User: The target is a YbjN domain-containing protein from Betaproteobacteria.

Target sequence: MSLIDIAQACLDDMQLPATRVPNLPVINLPIDSENGKLNMFVHSHEEAHRIFVYTRPQDLLVPIERIGALTEFLTRANYGLPLGNFEIDMNDGEMNFKNSLDIGDGVLTIKMVQTLIVFSLECLNRYLPGIREVVGGTDPKAAIEAIDGPTKVVIK

Starting minibinder: MTLVENSERKLRRAIAYPEFADLIMAMVIVAIRNSDEDPEEVLQALEDFLEEYVKKAGGAEREQAKKVLAMIREVKNNVDIYMHPENYQ

Backbone model:
């Protein structure tokens, strides 16, 4: 059973409409979350035994002058996350929440994939309002405090 | 930035970071699918870009650029499958 087949089985179990990109080990799906529309890519490296989940807002436009502020916001959001992290291309503001797993010689299970997907969705949904405020001009320190308060909440 | 310009930038990354070439190609395909542009015109422009890139590149970079060019040609030669996968199986 290939890694991408296990990922597809996980998405099918979650009743999420997902499209396998033809001839590539990549699944793509749109997701409606409470705080916005998202686009997710699930990518498998079959030979390397790695799986990746990339999630992003569907329609986020980041003005060049706001990239630095957004980078600060995302860096603050990342600190203390138990699984995955935000990443941003400083050249154009394109961002993802990246979650991944190196399986080594192990066996990928549906539950492992579900964990990667669910945490990615929950995390992006949590911070998306702050992402939008910072893109719109809000100070990134104020934006992160509005979500996490003065002490970051650690997921237990 | 136009769809073609954005896609060219992504393809440069696929050349620089071979581990992510499949993911990046999937992102380019999905971007074309979701646009209102003619997929064949966009894919032709990307093929032209990659052909010029291959001519100027050398060594491992050139070999990876050839692989990315082959991926774009596969999509271009099978446009309907990649743009409308719901119509196939």
């Amino acid at each position: 059973m290939s890694l991408i087949d296990i990922a597809q089985a996980c998405l099918d179990d979650m009743q999420l409409p997902a499209t396998r990109v033809p001839n590539l080990p990549v699944i793509n799906l749109p997701i409606d979350s409470e705080n916005g529309k998202l686009n997710m890519f699930v990518h498998s490296h079959e030979e390397a035994h790695r799986i990746f989940v990339y999630t992003r807002p569907q329609d986020l436009l980041v003005p060049i002058e706001r990239i630095g502020a957004l980078t600060e916001f995302l860096t603050r959001a990342n600190y203390g996350l138990p699984l995955g992290n935000f990443e941003i291309d400083m050249n154009d503001g394109e961002m993802n929440f990246k979650n991944s797993l190196d399986i080594g010689d192990g066996v990928l299970t549906i539950k492992m994939v579900q964990t990667l997907i669910v945490f990615s969705l929950e995390c992006l949904n949590r911070y998306l309002p702050g992402i939008r405020e910072v893109v719109g001009g809000t100070d990134p320190k104020a934006a992160i405090e509005a979500i996490d308060g003065p002490t970051k909440v650690v997921i237990k | 930035m136009t769809l073609v310009e954005n896609s060219e930038r992504k393809l440069r990354r696929a050349i620089a970071y071979p581990e992510f070439a499949d993911l990046i190609m999937a992102m380019v395909i999905v971007a074309i699918r979701n646009s209102d542009e003619d997929p064949e015109e966009v894919l032709q422009a990307l093929e032209d870009f990659l052909e010029e890139y291959v001519k100027k590149a050398g060594g491992a970079e050139r070999e990876q650029a050839k692989k990315v060019l082959a991926m774009i040609r596969e999509v271009k030669n099978n446009v309907d499958i990649y743009m409308h996968p719901e119509n196939y199986q």

All interfaces here are predicted structures, and the binding changes are computed from them rather than measured. What does the binder mutation D22L do?

Reply: D22L leaves predicted binding about the same. On binder helix 2, D22 rests against the target's loop residues L24 and P25, and leucine keeps those partners. Binder I29 also picks up a contact with target V21, but there is no net advantage, so the starting sequence remains the working design.

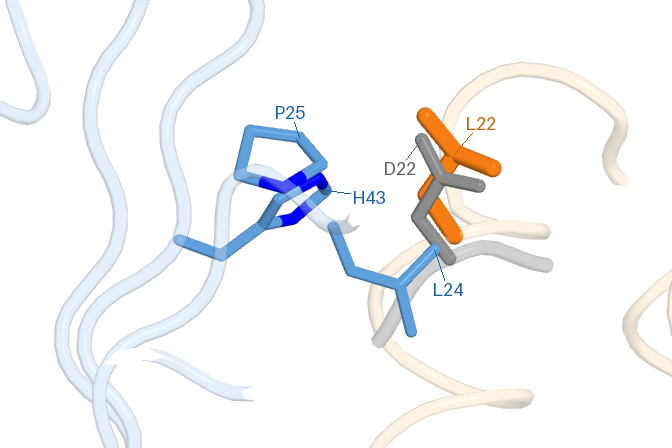
D22L beside target L24, P25 and H43, with the old side chain in gray, the new one in orange and target residues in blue. The close-ups each come from a single predicted structure, whose polar contacts are dashed; only those that persist from model to model count as bonds in the text.

User: What about R13K, on helix 1?

Reply: R13K is predicted to strengthen binding. The arginine forms a salt bridge with target D89, whereas the lysine lies against D89 and pairs with D89, D92 and E94 together. Its compact charged tip may fit this acidic cluster better. Elsewhere, binder F20 gains contact with target Y54, binder K10 comes close to the like-charged target R56, and salt bridges from binder R9 to target D89 and binder E19 to target R50 disappear. K13 joins the working design.

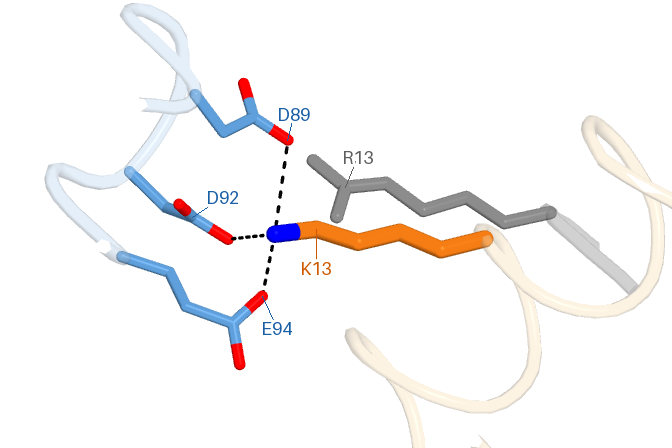
R13K with target D89, D92 and E94.

User: How do M71R and I81S fare together?

Reply: This variant ranks level with the working design. On helix 4, M71 only grazes target L24, and arginine makes fuller contact. On helix 5, I81 sits against target P22, which the smaller serine hardly reaches. A gain may offset a loss, or both may matter little. Neither mutation is kept.

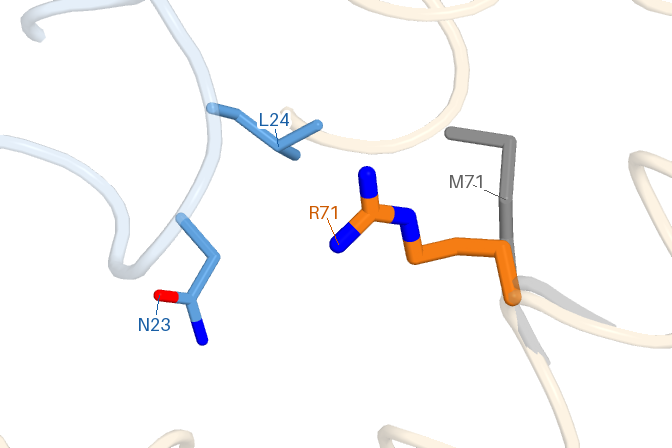
M71R near target N23 and L24.

User: And K13Y combined with D22F?

Reply: The pair is predicted to weaken binding. Tyrosine gives up the lysine's salt bridges to target D89, D92 and E94 and finds no stable partner, while F22 meets target L24 and P25 just as aspartate does. Binder R9 regains its bridge to target D89, and binder F20 leaves target Y54. The lost charge is a plausible cause, though the two mutations are not separated here. The working design stays unchanged.

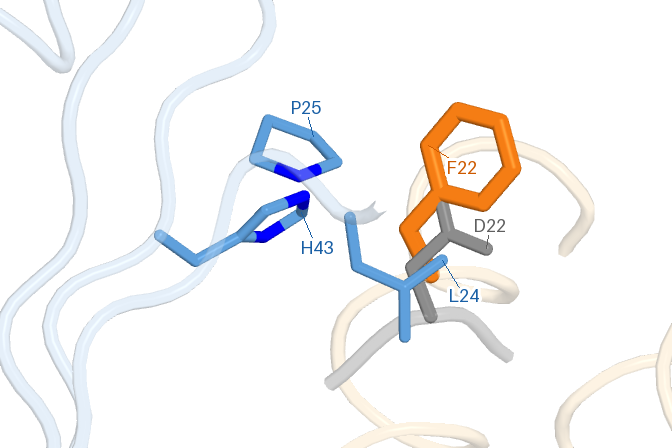
D22F alongside target L24, P25 and H43.

User: What happens with V30L?

Reply: Predicted binding is strongly impaired, so V30 stays. From helix 2, valine contacts both N28 and F41 on the target's strands, while leucine retains only F41. The backbone hydrogen bond between binder E19 and target H45 is also lost. Leucine branches farther from the backbone than valine, and that shape may disturb how the helix sits, even though both are hydrophobic.

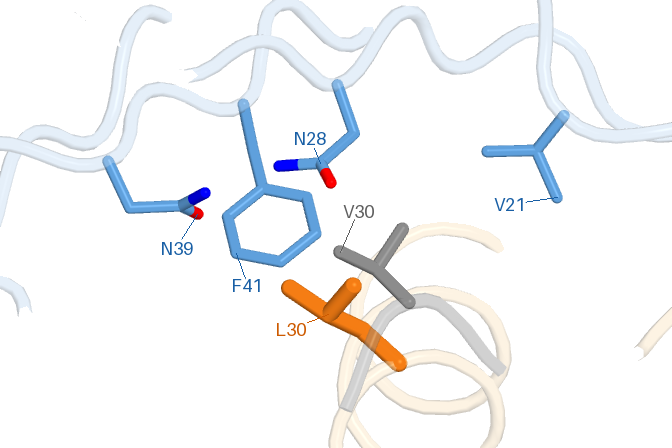
V30L among target V21, N28, N39 and F41.

User: How does M27Q compare?

Reply: It ranks about the same. M27, on helix 2, lies against target F41 and R56. Glutamine keeps only F41, and binder F20 loses touch with target F52 and Y54. A polar side chain of similar length seems tolerable here, but the working design retains methionine.

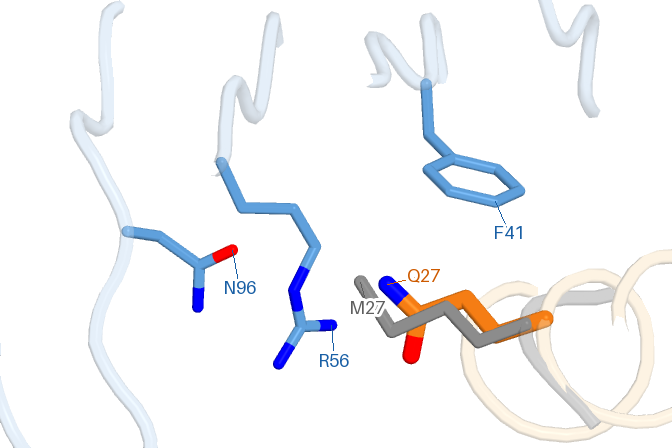
M27Q with target F41, R56 and N96.

User: What is the prediction for K13H with L23Y?

Reply: This variant ranks far worse and is dropped. Histidine, mostly uncharged at neutral pH, loses the lysine's hold on the target's acidic cluster. On helix 2, Y23 keeps the leucine's contacts with target F41, H43 and Y54 and adds a hydrogen bond to R56. However, binder M27 separates from target R56, and binder F20 from target Y54. Lost charge, crowding by the larger ring, or both could be responsible.

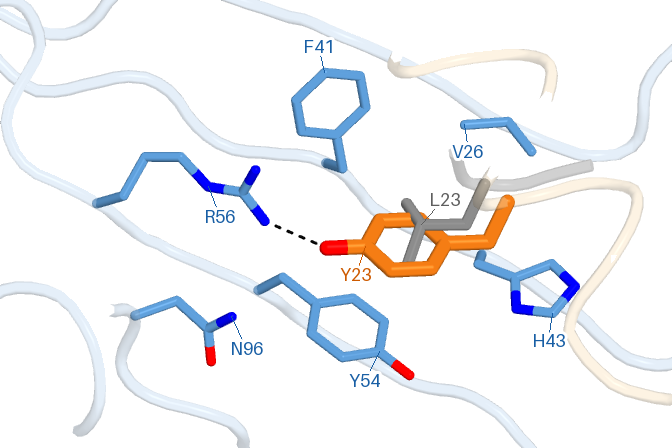
L23Y amid target V26, F41, H43, Y54, R56 and N96.

User: What does I29A do?

Reply: It is predicted to weaken binding sharply. I29, on helix 2, covers target V21, while alanine makes no lasting contact with the target. Binder F20 also comes away from target Y54. The isoleucine probably supplies the reach needed to bury a hydrophobic spot on the target's loop, and it stays in the working design.

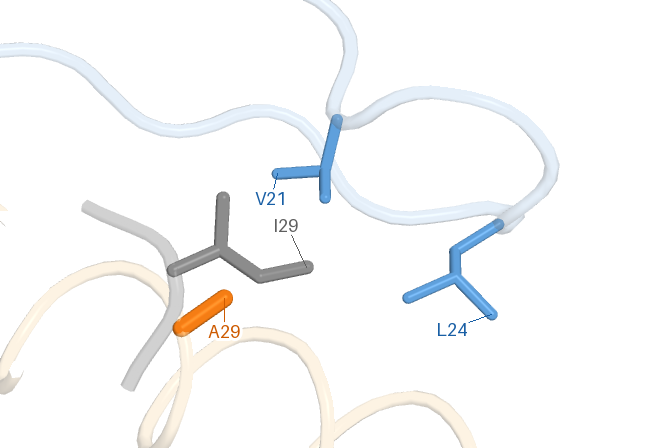
I29A next to target V21 and L24.

User: How about D22W?

Reply: D22W ranks worse, so aspartate remains. Tryptophan touches the same target residues, L24 and P25, and the contact between binder F20 and target Y54 is lost. Since leucine is neutral here, a large aromatic ring may be awkward to accommodate, but the contacts do not clearly explain the decline.

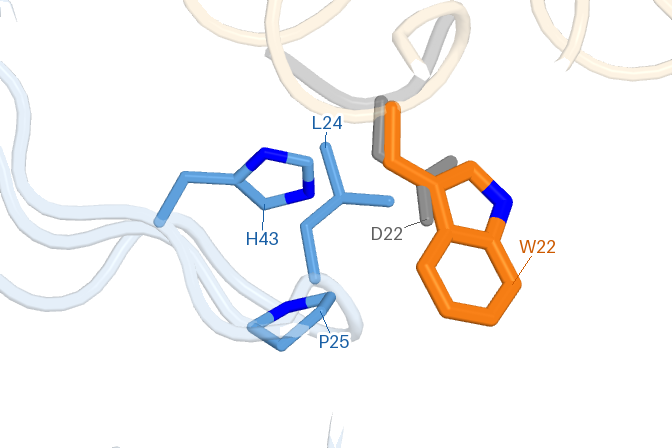
D22W beside target L24, P25 and H43.

User: And E74A, on helix 4?

Reply: Predicted binding is essentially unchanged. E74 only brushes target N23, and alanine has no consistent partner, which suggests a peripheral position. Binder F20 loses its contacts with target F52 and Y54 here too, so that loss alone is a poor explanation for declines in other variants. The mutation is not carried forward.

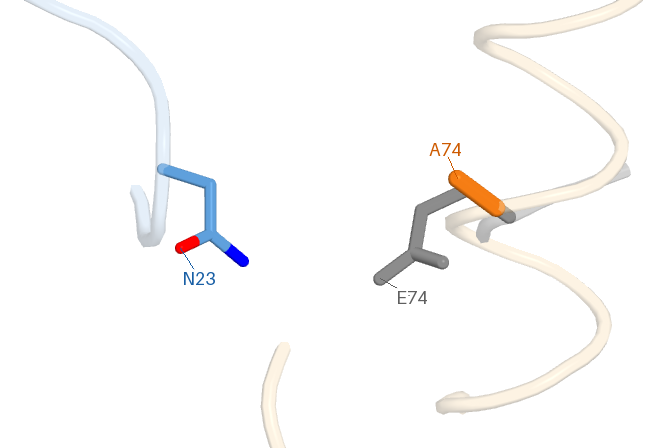
E74A near target N23.

User: What comes of pairing A26D with I81M?

Reply: Together they are predicted to impair binding severely. In the working design, A26 on helix 2 nestles against target V21 and V26, and I81 meets target P22. The variant cannot be placed reliably on the target, so its new contacts are unknown. Burying a charge between valines would be costly, but a contribution from I81M cannot be excluded. Both are set aside.

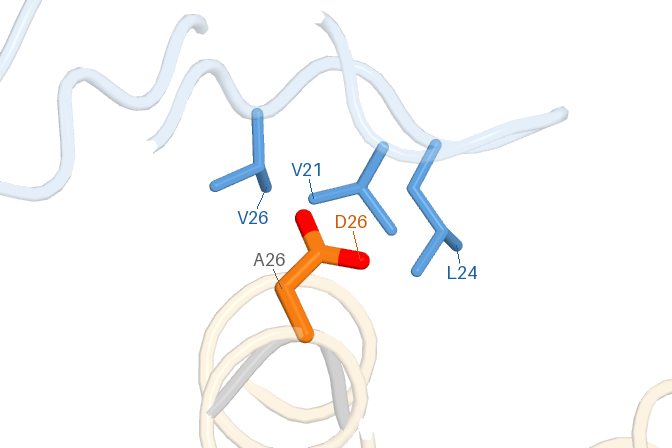
A26D with target V21, L24 and V26, the variant overlaid on the working design's pose.

User: What about L23G together with Y82Q?

Reply: That combination ranks far worse, and its binding arrangement is also too uncertain to read. Glycine removes the side chain that meets target F41, H43 and Y54, and it tends to destabilize helices. On helix 5, glutamine replaces a tyrosine that leans on target P22 and hydrogen-bonds to N23. Either change could matter, and neither is kept.

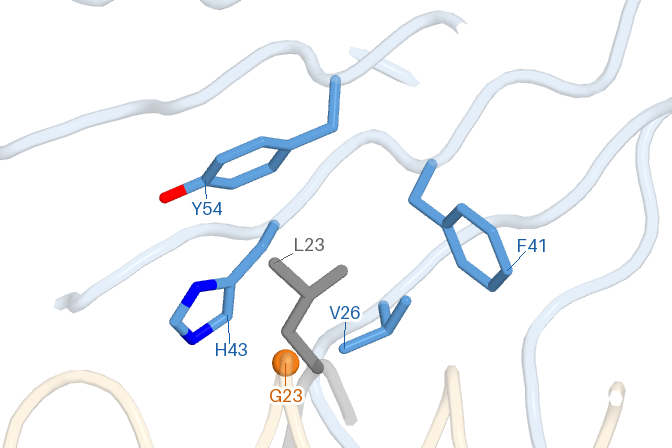
L23G with target V26, F41, H43 and Y54.

User: How does K13A with Y82W come out?

Reply: It is predicted to weaken binding greatly. A13 has none of the lysine's salt bridges, although binder R9 again pairs with target D89. W82 spreads across target V21, P22, N23 and L24 but lacks the tyrosine's hydrogen bond to N23. Broader contact with the loop does not rescue the pair, and the effect of tryptophan alone is unknown. The working design keeps K13 and Y82.

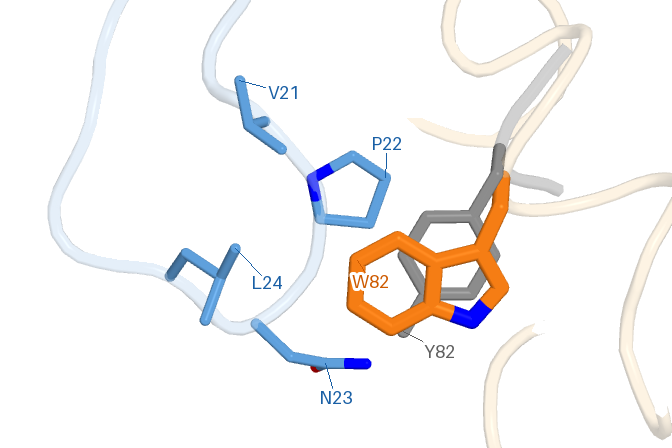
Y82W along target V21, P22, N23 and L24.

User: What does L23G do by itself?

Reply: Alone, it ranks far worse. Where leucine sits firmly against target F41, H43 and Y54, glycine only skims V26 and H43. The effect reaches helix 1, where binder K13 loses its salt bridges to the acidic cluster. New hydrogen bonds from binder N6 to target D92 and E94, and a bridge from binder R9 to target D89, do not compensate. L23 appears to anchor the wider interface, and it is retained.

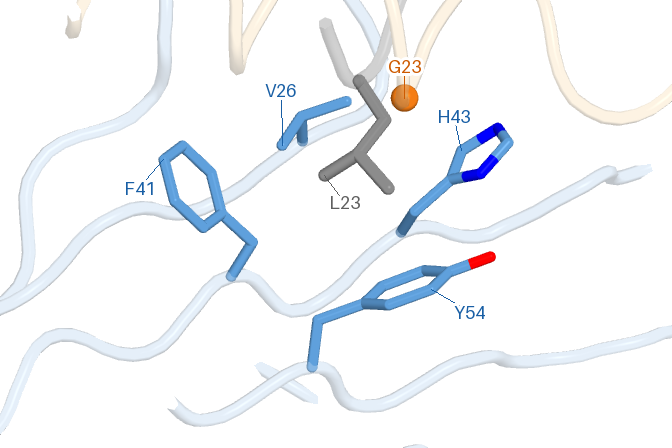
The single mutation L23G facing target V26, F41, H43 and Y54.

User: And A26L with M27V?

Reply: Binding is predicted to be heavily impaired, and no dependable placement emerges. The original residues contact target V21 and V26 from position 26, and target F41 and R56 from position 27. Leucine may overfill the alanine's space, while valine is shorter than methionine and less suited to a helix. Along with the A26D variant, this suggests that position 26 needs to be small, though neither variant isolates it. Both mutations are discarded.

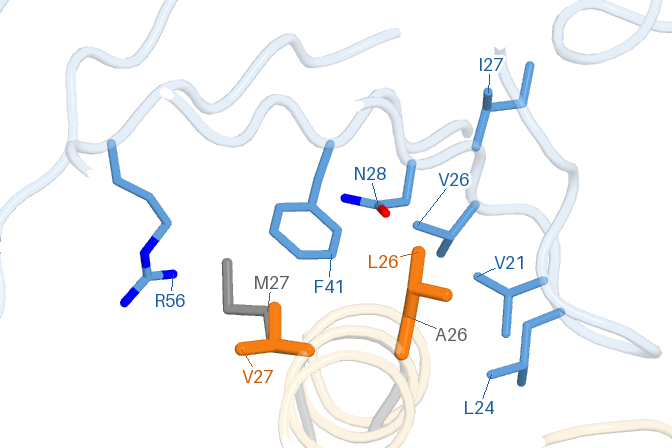
A26L and M27V overlaid on the working design's pose, with target V21, L24, V26, I27, N28, F41 and R56.

User: How does V30M fare?

Reply: It ranks about even with the working design, which keeps valine. Methionine holds on to target N28, gives up F41 and reaches T19 and V21 instead. Size alone therefore seems not to explain the V30L result. A flexible, unbranched chain may find an alternative fit that leucine cannot.

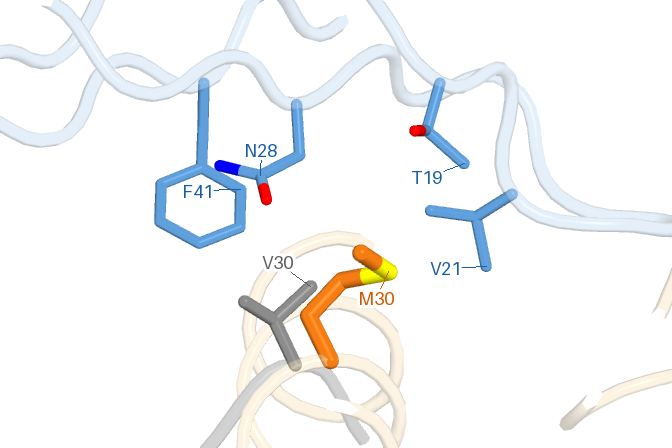
V30M among target T19, V21, N28 and F41.

User: What about F20R with I81L?

Reply: This pair is predicted to improve binding. On helix 2, F20 contacts target F52 and Y54. Arginine gives up F52, stays against Y54 and adds a salt bridge to target E87, a setting that suits a long chain with a positive tip. L81 meets target P22 as isoleucine does. The new salt bridge is a plausible explanation, but the mutations come together, so neither can take sole credit. Both enter the working design.

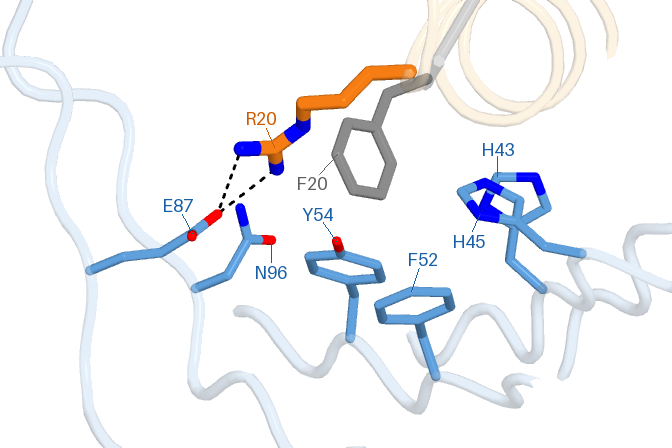
F20R with target H43, H45, F52, Y54, E87 and N96.

User: Which design ranks best overall?

Reply: The one carrying R13K, F20R and I81L. It ranks far better than the start, and its interface is predicted with confidence.

Its sequence: MTLVENSERKLRKAIAYPERADLIMAMVIVAIRNSDEDPEEVLQALEDFLEEYVKKAGGAEREQAKKVLAMIREVKNNVDLYMHPENYQ

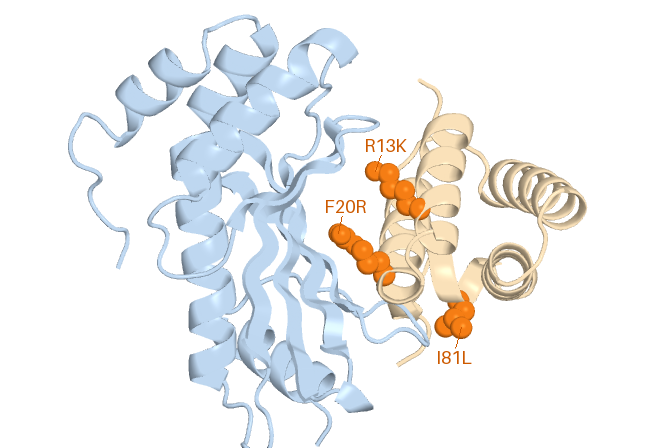
The whole final complex, with the target in pale blue, the binder in pale orange and the side chains from R13K, F20R and I81L as orange spheres.

User: What does this target want from a binder?

Reply: The predictions favor a closely fitted hydrophobic face on binder helix 2. That means leucine at 23 against target F41, H43 and Y54, probably a small residue at 26 against target V21 and V26, and isoleucine at 29 to reach target V21. Valine or methionine suits position 30 beside target N28, and position 27 accepts methionine or glutamine.

Around that face, they favor positive charges near the target's acids: lysine at 13 for target D89, D92 and E94, supported by binder R9 and K10, and apparently arginine at 20 for target E87. On helix 5, L81 and Y82 cover target P22, with the tyrosine also hydrogen-bonding to target N23.

The predictions argue against cutting back binder positions 23 or 29, placing leucine at 30, or putting tryptophan at 22. Less directly, the paired mutations warn against removing the charge at 13 or adding bulk or charge at 26.